# Reshaping an antibody Fv against NapD

The target is NapD, a small chaperone from Alphaproteobacteria. The binding site combines helical surface with neighbouring loops and strand edges, and offers both charged and nonpolar side chains.

Target sequence: MSISSLVMHVRPEAIDAVTVALGEFEGVELHAVTEDSRLVVTVDQPDNRKASDTLTRLQGLSGVLNASLIYNYFEPDTDAKEEGDDSL

Starting antibody: VH: EVQLQQSGPELEKPGASVKISCMASGYTFNNGDMNWVKQSNGKSLEWIGNIYIGEGITRYNQKFKDKATLTVDKSSSTAYMQLKSLTSEDSAVYYCAREDPDDRSPGAMAYWGQGTSVTVSS VL: DIVMTQSPATLSVTPGDRVSLSCRASQSILKYLHWYQQKSHESPRLLIKYNEPVGIPSRFSGSGSGSDFTLSINSVEPEDVGVYYCQNTLMIPLTFGSGTKLEIK

The two are predicted to dock like this:
């Protein structure tokens, strides 16, 4: 489970286009648009790999100038891969 | 009228660097993106990156991030692209291009420079 | 990277023909596509932005969304000779197709 909060700096003239594009991303929610062309966005994904892929794609939108991670909460899956006990 | 005037042809040796200029006229040079495009063999078009002029923020194609450096000088209304560590694969025509100042859409290259030929001897 | 695939590579036509140039994106780019024309020894010229003409002759039109896009010329004129490129403008890198060369028989 991975939840990230970020601020996307977007060209003012691209805010509408980026907002539309955000609607196509699973686990992505827009929470605010500021007066200085920032979008406050959360990314909620089942694992770190999907979260990383989503963050990369968001930063890659053509109207986005940059993105800053504000908060990240990560809880790894508790898949117990038993490392071999070296008691032998 | 919007015009982008690029610097002249370059002939260089492998390992050298070149700096291509793109001087803008006919509009206020203070906002929007300046894009740079490579054209190889008169056909393949590759986007190198852009610079958001008002804040100097750059975005690069990952393929070119270690090859090209984009800058602007607002006082001279000029954008620059520096190519380093030249090889024969860098031989191409390089364009600067931008959106219409009155209808700024990201990635819409409405105005193009005339192109700058770079030839790297092998 | 989003791959833009254009077909055909070359299109040989007679003046007055109606033609269609195909562009396919490797993933959805919604409506965020532009078309360019490049004549011999010239810089590319923006023709169509988001399927909307940019001060060009009315015989040119763009259509499509998602992954499949078409540039149509309803009556080709000799001056239309050149290479036509589509461009992804949703995501960086802003990738171009390999081009369709339009030529007169």
């Amino acid at each position: 489970m991975s939840i990230s909060s970020l601020v996307m700096h977007v060209r003012p003239e691209a805010i509408d286009a980026v907002t539309v594009a955000l609607g196509e991303f699973e686990g992505v929610e827009l929470h605010a648009v500021t007066e200085d062309s920032r979008l406050v966005v959360t990314v909620d994904q089942p694992d770190n790999r999907k979260a990383s892929d989503t963050l990369t794609r968001l930063q890659g939108l053509s109207g986005v100038l940059n993105a800053s991670l504000i908060y990240n909460y990560f809880e790894p899956d508790t898949d117990a891969k038993e490392e071999g006990d070296d008691s032998l | 009228e919007v015009q982008l005037q690029q610097s002249g042809p370059e002939l260089e040796k492998p390992g050298a660097s070149v700096k291509i200029s793109c001087m803008a006229s006919g509009y206020t040079f203070n906002n929007g993106d300046m894009n740079w495009v490579k054209q190889s063999n008169g056909k393949s078009l590759e986007w190198i990156g852009n610079i958001y002029i008002g804040e100097g923020i750059t975005r690069y194609n990952q393929k070119f991030k270690d090859k090209a450096t984009l800058t602007v000088d607002k006082s001279s209304s000029t954008a620059y692209m520096q190519l380093k560590s030249l090889t024969s694969e860098d031989s191409a025509v390089y364009y600067c291009a931008r959106e219409d100042p009155d209808d700024r859409s990201p990635g819409a290259m409405a105005y193009w420079g005339q192109g700058t030929s770079v030839t790297v001897s092998s | 990277d989003i791959v833009m695939t254009q077909s055909p590579a070359t299109l040989s036509v007679t003046p007055g023909d109606r033609v269609s140039l195909s562009c396919r994106a490797s993933q959805s780019i919604l409506k965020y596509l532009h078309w360019y024309q490049q004549k011999s020894h010239e810089s590319p010229r923006l023709l169509i932005k988001y399927n909307e003409p940019v001060g060009i002759p009315s015989r040119f039109s763009g259509s499509g969304s998602g992954s499949d896009f078409t540039l149509s010329i309803n009556s080709v004129e000799p001056e239309d000779v050149g290479v036509y490129y589509c461009q992804n403008t949703l995501m960086i890198p802003l990738t171009f197709g390999s081009g369709t060369k339009l030529e007169i028989k």

Numbering runs sequentially along each chain. Antibody residues carry VH or VL, and unprefixed residues belong to NapD. Every structure and outcome here is computed, with nothing measured in an assay. Each candidate is built on the working design, the best so far, and compared with it.

## VH p.Tyr52Gly and VL p.Leu90Ile

VH Tyr52 rests against Arg11 and Leu65. VL Leu90 touches Leu61 and shares a backbone hydrogen bond with Ser62. Which way does this pair shift predicted affinity?

Result: Sharply downward, and the candidate is dropped. VH Gly52 only grazes Arg11, and VL Ile90 keeps the hydrogen bond but leaves Leu61. Arg11 also trades its salt bridge with VH Glu99 for one with VH Glu55. Lost packing at both positions is the likely cost.

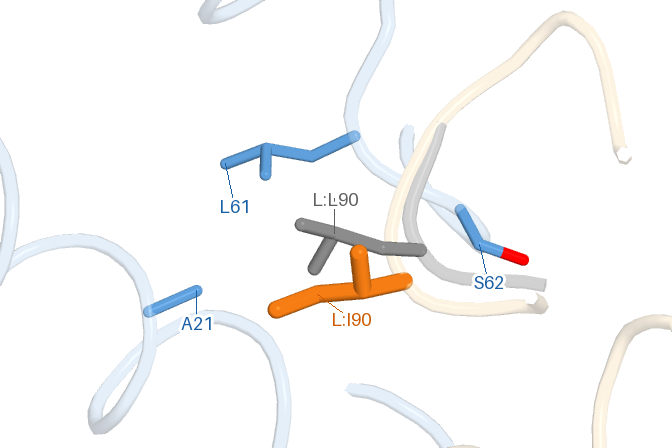
VL p.Leu90Ile near Ala21, Leu61 and Ser62, with the old side chain gray, the new one orange and the target blue. In every panel, a dashed line is a polar contact in that particular model; the text counts only contacts that most of the models share.

## VH p.Glu99Gln with VL p.Gln27Arg, p.Leu30Asp and p.Tyr32His

VH Glu99 pairs with Arg11, though it lies near Glu13. VL Gln27 brushes Arg57, VL Leu30 lies against Glu24, and VL Tyr32 meets Ala17. Would this candidate lose grip?

Result: Yes, its modelled grip loosens, and it is set aside. VH Gln99 forms no salt bridge, and VL His32 hardly reaches the helix. VL Arg27 sits near Arg57 and VL Asp30 near Glu24, so like-charge repulsion may contribute.

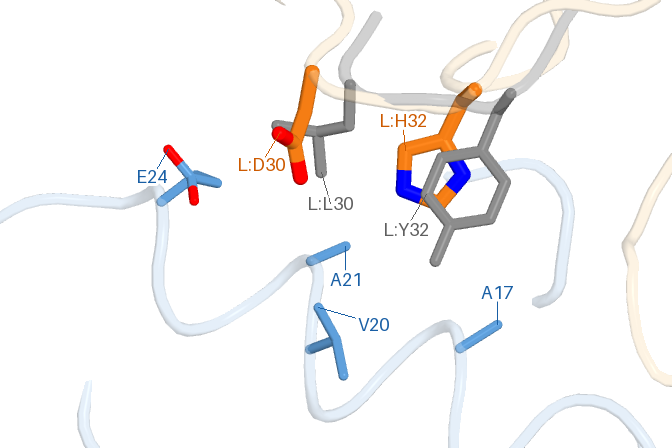
VL p.Leu30Asp and p.Tyr32His beside Ala17, Val20, Ala21 and Glu24.

## VH p.Asp33Leu and p.Glu55Gly

VH Asp33 lies against Arg11 and forms a salt bridge with it, while VH Glu55 skims His9. Do these substitutions impair binding?

Result: Yes, predicted binding is severely impaired, and neither is kept. No reliable complex emerges, so new contacts cannot be read. Removing two acids near Arg11 plausibly leaves its charge poorly matched.

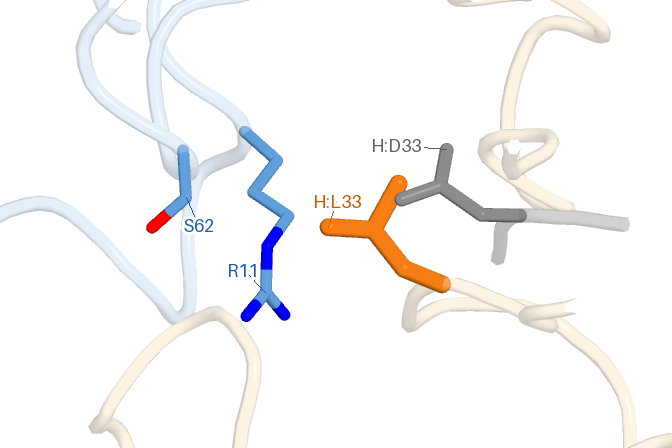
VH p.Asp33Leu with Arg11 and Ser62.

## VH p.Glu99Asn and VL p.Met91Thr

VH Glu99 is an ionic partner of Arg11, and VL Met91 lies across Arg57 and Gly60. Would this pair hurt how the antibody sticks?

Result: Yes, it is predicted to hurt, and the working design stands. VH Asn99 makes no stable contact, and the shorter VL Thr91 touches Gly60 and Leu61 but misses Arg57. Salt bridges from VH Asp33 and VH Arg104 also disappear. VH Glu55 picks up Arg11, apparently without making up the loss.

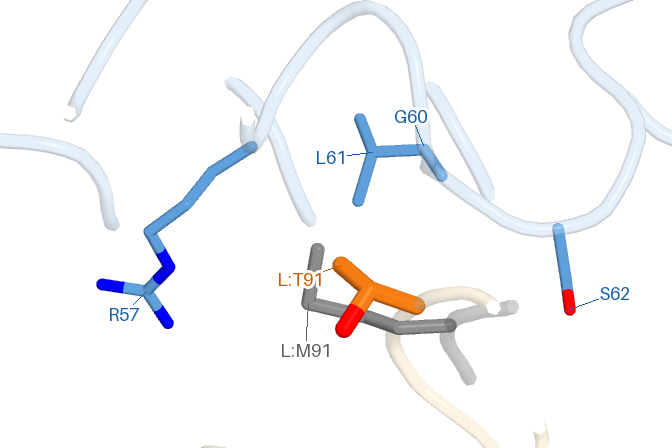
VL p.Met91Thr among Arg57, Gly60, Leu61 and Ser62.

## VH p.Arg59Tyr

VH Arg59 hydrogen-bonds to the backbone of Gln59 and Val64. Would tyrosine tighten or loosen the grip?

Result: Loosen it, by prediction, so arginine stays. VH Tyr59 bonds to the backbone of Val64 and Leu65 instead, and the bridge from VH Asp33 to Arg11 is lost. Arginine's long reach and multiple donors probably suit this loop better.

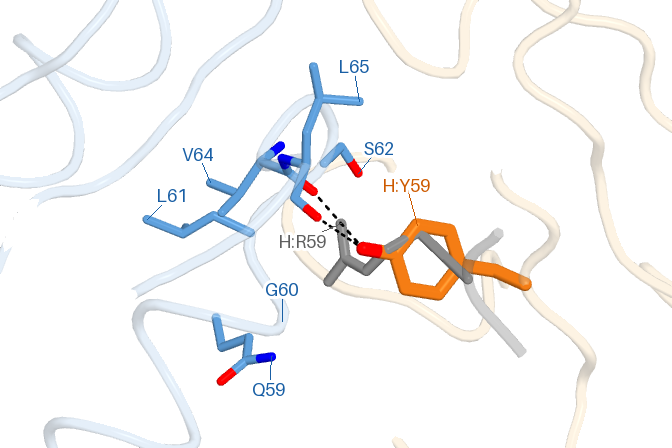
VH p.Arg59Tyr beside the stretch from Gln59 to Leu65.

## VH p.Ile57Thr

VH Ile57 makes a nonpolar contact with Leu65. Might threonine make this a weaker binder?

Result: Yes, a weaker binder is expected, and the substitution is discarded. VH Thr57 still touches Leu65, but its hydroxyl is probably a poorer neighbour for leucine. Elsewhere, VH Arg104 loses its salt bridge to Glu13.

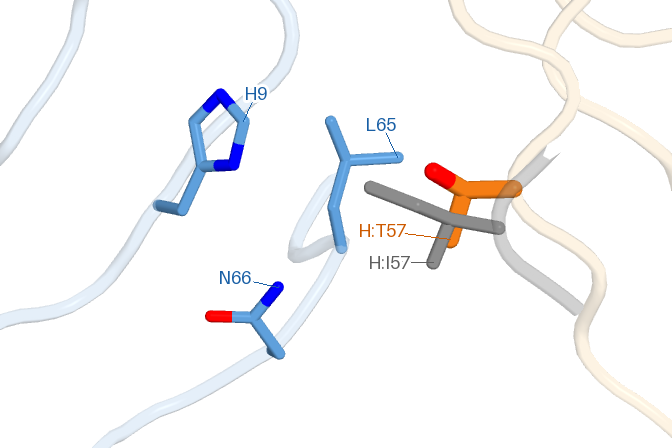
VH p.Ile57Thr near His9, Leu65 and Asn66.

## VH p.Asp33Thr and p.Arg59Leu with VL p.Tyr32Lys and p.Ile92Arg

VH Asp33 holds Arg11, VH Arg59 bonds to the backbone of Gln59 and Val64, and VL Tyr32 touches Ala17. VL Ile92 sits against Gly60, bonded backbone to backbone. In which direction does predicted affinity move?

Result: Steeply downward, and all four are rejected. The complex is too uncertain to interpret. Disturbing several anchors together probably explains this, though no single substitution can be blamed.

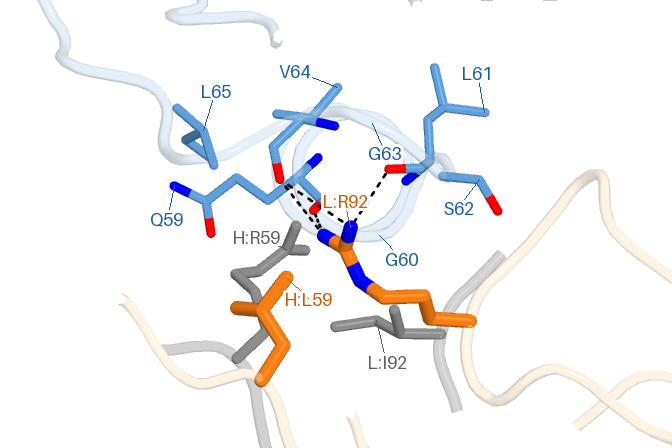
VL p.Ile92Arg and VH p.Arg59Leu along residues Gln59 to Leu65.

## VH p.Asn31Arg and p.Arg104Pro

VH Asn31 has no lasting target contact. VH Arg104 lies against Glu13 and forms a salt bridge with it. Would this candidate lose grip?

Result: No, its modelled grip tightens, and it becomes the working design. VH Arg31 makes no lasting contact either, while VH Pro104 still touches Glu13 without the charge pair. The contacts do not explain the gain. Proline may stiffen CDR-H3, or the new arginine may favorably offset nearby acids.

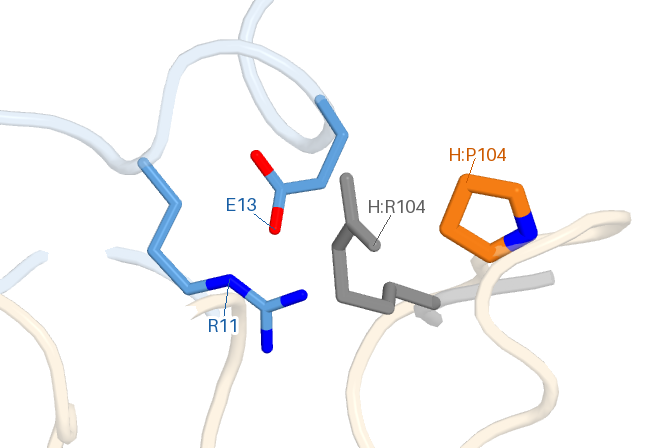
VH p.Arg104Pro near Arg11 and Glu13.

## VH p.Phe29Ser and p.Ile57Val with VL p.Tyr32Phe and p.Leu90Phe

VH Phe29 has no regular target contact, and VH Ile57 touches Leu65. VL Tyr32 now bonds to the backbone of Ala17, while VL Leu90 meets Leu61 and bonds to Ser62. Does this set impair binding?

Result: No, predicted binding improves, and all four carry forward. VL Phe90 keeps the Ser62 bond and spreads across Ala21, Glu24, Phe25 and Leu61. VL Phe32 covers Ala17 and Ala21, VH Val57 retains Leu65, and VH Ser29 stays uninvolved. Fuller coverage of a largely nonpolar patch is the likely reason, although no substitution is tested alone.

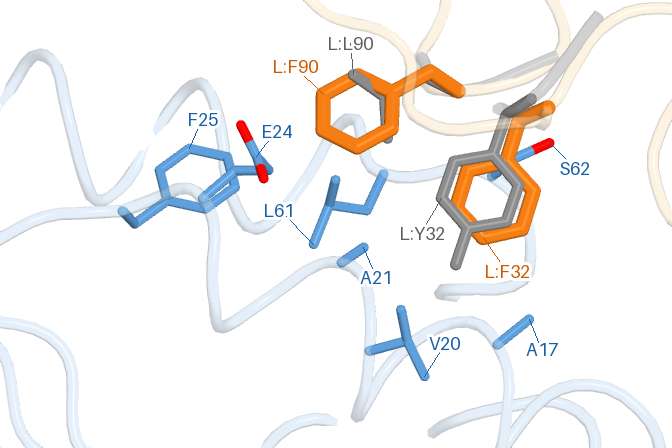
VL p.Leu90Phe and p.Tyr32Phe facing Ala17, Val20, Ala21, Glu24, Phe25, Leu61 and Ser62.

## VH p.Gly32Pro

VH Gly32 lightly brushes Arg11 and Glu13. Would proline hurt adhesion?

Result: No real effect is predicted, and glycine remains. VH Pro32 makes no stable contact, and VL Thr89 loses a backbone hydrogen bond to Ser62. These contacts seem to contribute little.

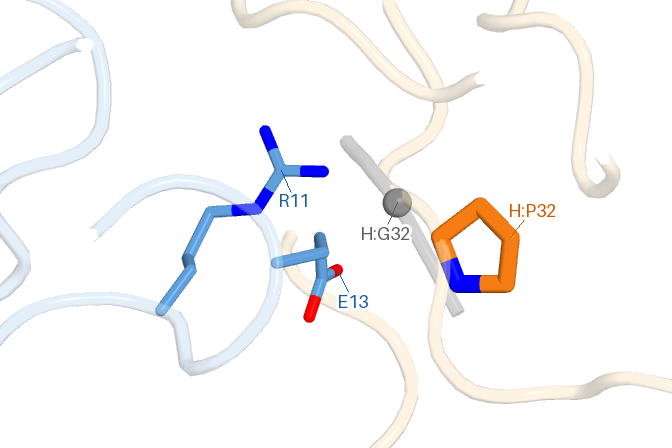
VH p.Gly32Pro beside Arg11 and Glu13.

## VH p.Val57Leu and p.Pro104Lys

VH Val57 rests on Leu65, and VH Pro104 on Glu13. Would this pair tighten or loosen the grip?

Result: Loosen it, in the model, so neither is adopted. VH Leu57 still meets Leu65, but VH Lys104 only skims Glu13 and Ala17, forming no salt bridge. Losing proline's compact fit may matter, as may leucine's different shape.

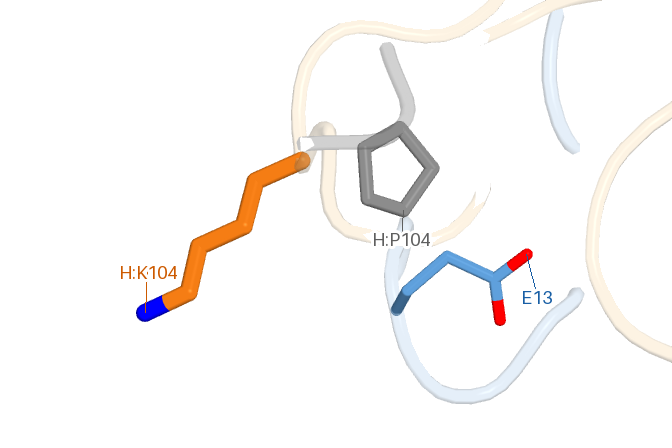
VH p.Pro104Lys near Glu13, with the previous binder overlaid on the new pose.

## VL p.Leu30Gly

VL Leu30 presses against Val20 and Glu24. Might removing its side chain make a weaker binder?

Result: Not weaker; it is predicted to be stronger, and becomes the working design. VL Gly30 scarcely touches Glu24, while VH Asp33 regains close packing with Arg11 and VH Pro106 reaches Ala17. Less bulk may let the antibody settle better, without the repulsion that aspartate brings here.

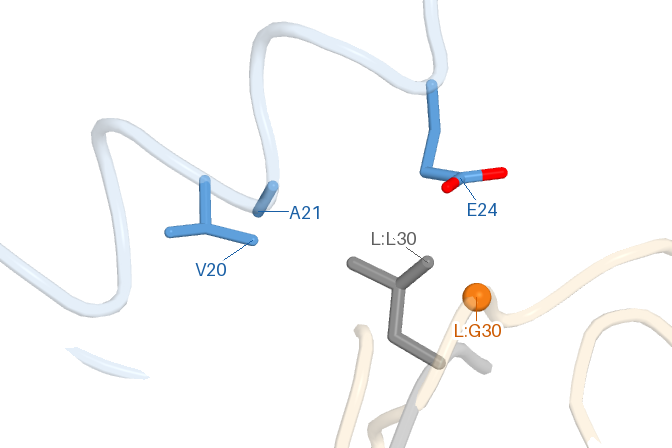
VL p.Leu30Gly opposite Val20, Ala21 and Glu24.

## VH p.Gly107Phe

VH Gly107 just brushes Ser62. Which way does phenylalanine shift predicted affinity?

Result: Neither way appreciably, so glycine stays. VH Phe107 contacts Arg11, Ala14, Ala17, Ser62 and Gly63, but VH Pro106 gives up the last two. The ring seems largely to take over surface already covered.

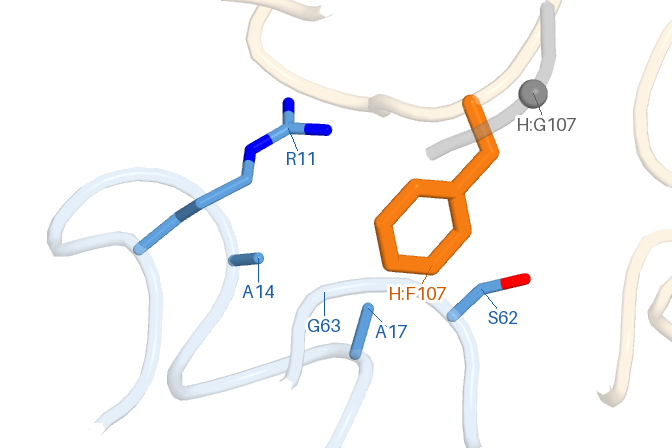
VH p.Gly107Phe among Arg11, Ala14, Ala17, Ser62 and Gly63.

## VH p.Asp33Glu

VH Asp33 holds Arg11 through packing and a salt bridge. Would a longer acid lose grip?

Result: No, the expected grip is about the same, and aspartate is retained. VH Glu33 preserves both interactions, suggesting that charge matters more than exact length.

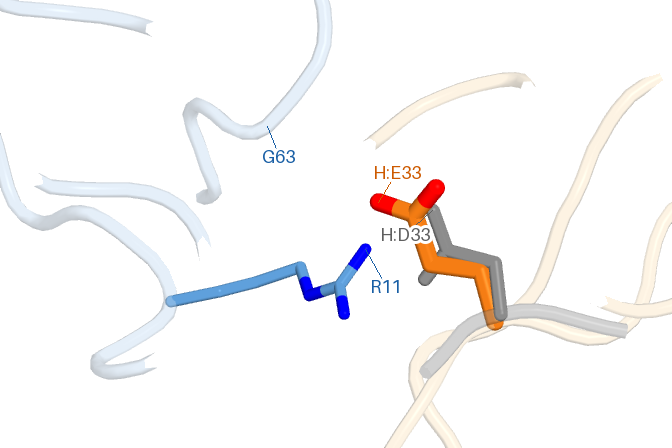
VH p.Asp33Glu with Arg11 and Gly63.

## VH p.Pro106Arg

VH Pro106 nestles against Ala14, Ala17, Ser62 and Gly63. Does arginine impair binding?

Result: Yes, computed binding is impaired, and proline stays. VH Arg106 only grazes Ala17, and a new backbone hydrogen bond from VH Pro104 to Arg11 does not compensate. A long, charged side chain probably fits poorly among these small residues.

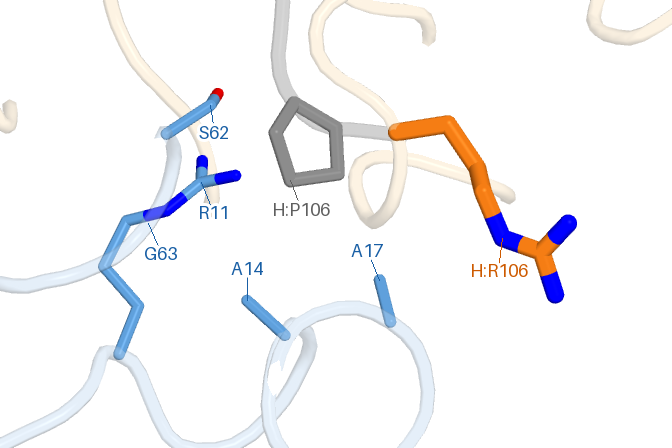
VH p.Pro106Arg near Arg11, Ala14, Ala17, Ser62 and Gly63.

## The final design

The best candidate is the one that introduces VL p.Leu30Gly. It also carries VH p.Phe29Ser, p.Asn31Arg, p.Ile57Val and p.Arg104Pro, plus VL p.Tyr32Phe and p.Leu90Phe. Its interface is confidently modelled, and its predicted binding is far better than the start's.

Final sequence: VH: EVQLQQSGPELEKPGASVKISCMASGYTSNRGDMNWVKQSNGKSLEWIGNIYIGEGVTRYNQKFKDKATLTVDKSSSTAYMQLKSLTSEDSAVYYCAREDPDDPSPGAMAYWGQGTSVTVSS VL: DIVMTQSPATLSVTPGDRVSLSCRASQSIGKFLHWYQQKSHESPRLLIKYNEPVGIPSRFSGSGSGSDFTLSINSVEPEDVGVYYCQNTFMIPLTFGSGTKLEIK

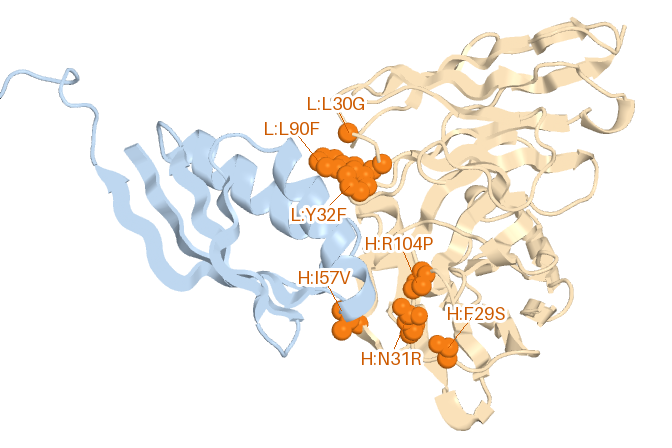
The final complex, with NapD pale blue, the antibody pale orange and side chains differing from the start as orange spheres.

## What NapD wants from a binder

Around Arg11, the predictions favor acids at VH 33 and VH 99, with either aspartate or glutamate at VH 33. They favor VH Tyr52 spanning Arg11 and Leu65, and a nonpolar valine or isoleucine at VH 57. VH Arg59 and the main chain at VL 90 and VL 92 supply hydrogen bonds to the backbone from Gln59 to Val64, while VL Met91 reaches Arg57.

Along the helix, they favor compact proline at VH 106 and little bulk at VL 30. The best design also has proline at VH 104 and phenylalanines at VL 32 and VL 90, though these are supported only in combination with other substitutions.

The predictions discourage stripping acids from around Arg11, placing like charges near Glu24 or Arg57, putting polar threonine at VH 57 against Leu65, and forcing arginine into VH 106. Extra contacts bring no expected gain when they mostly displace a neighbour's.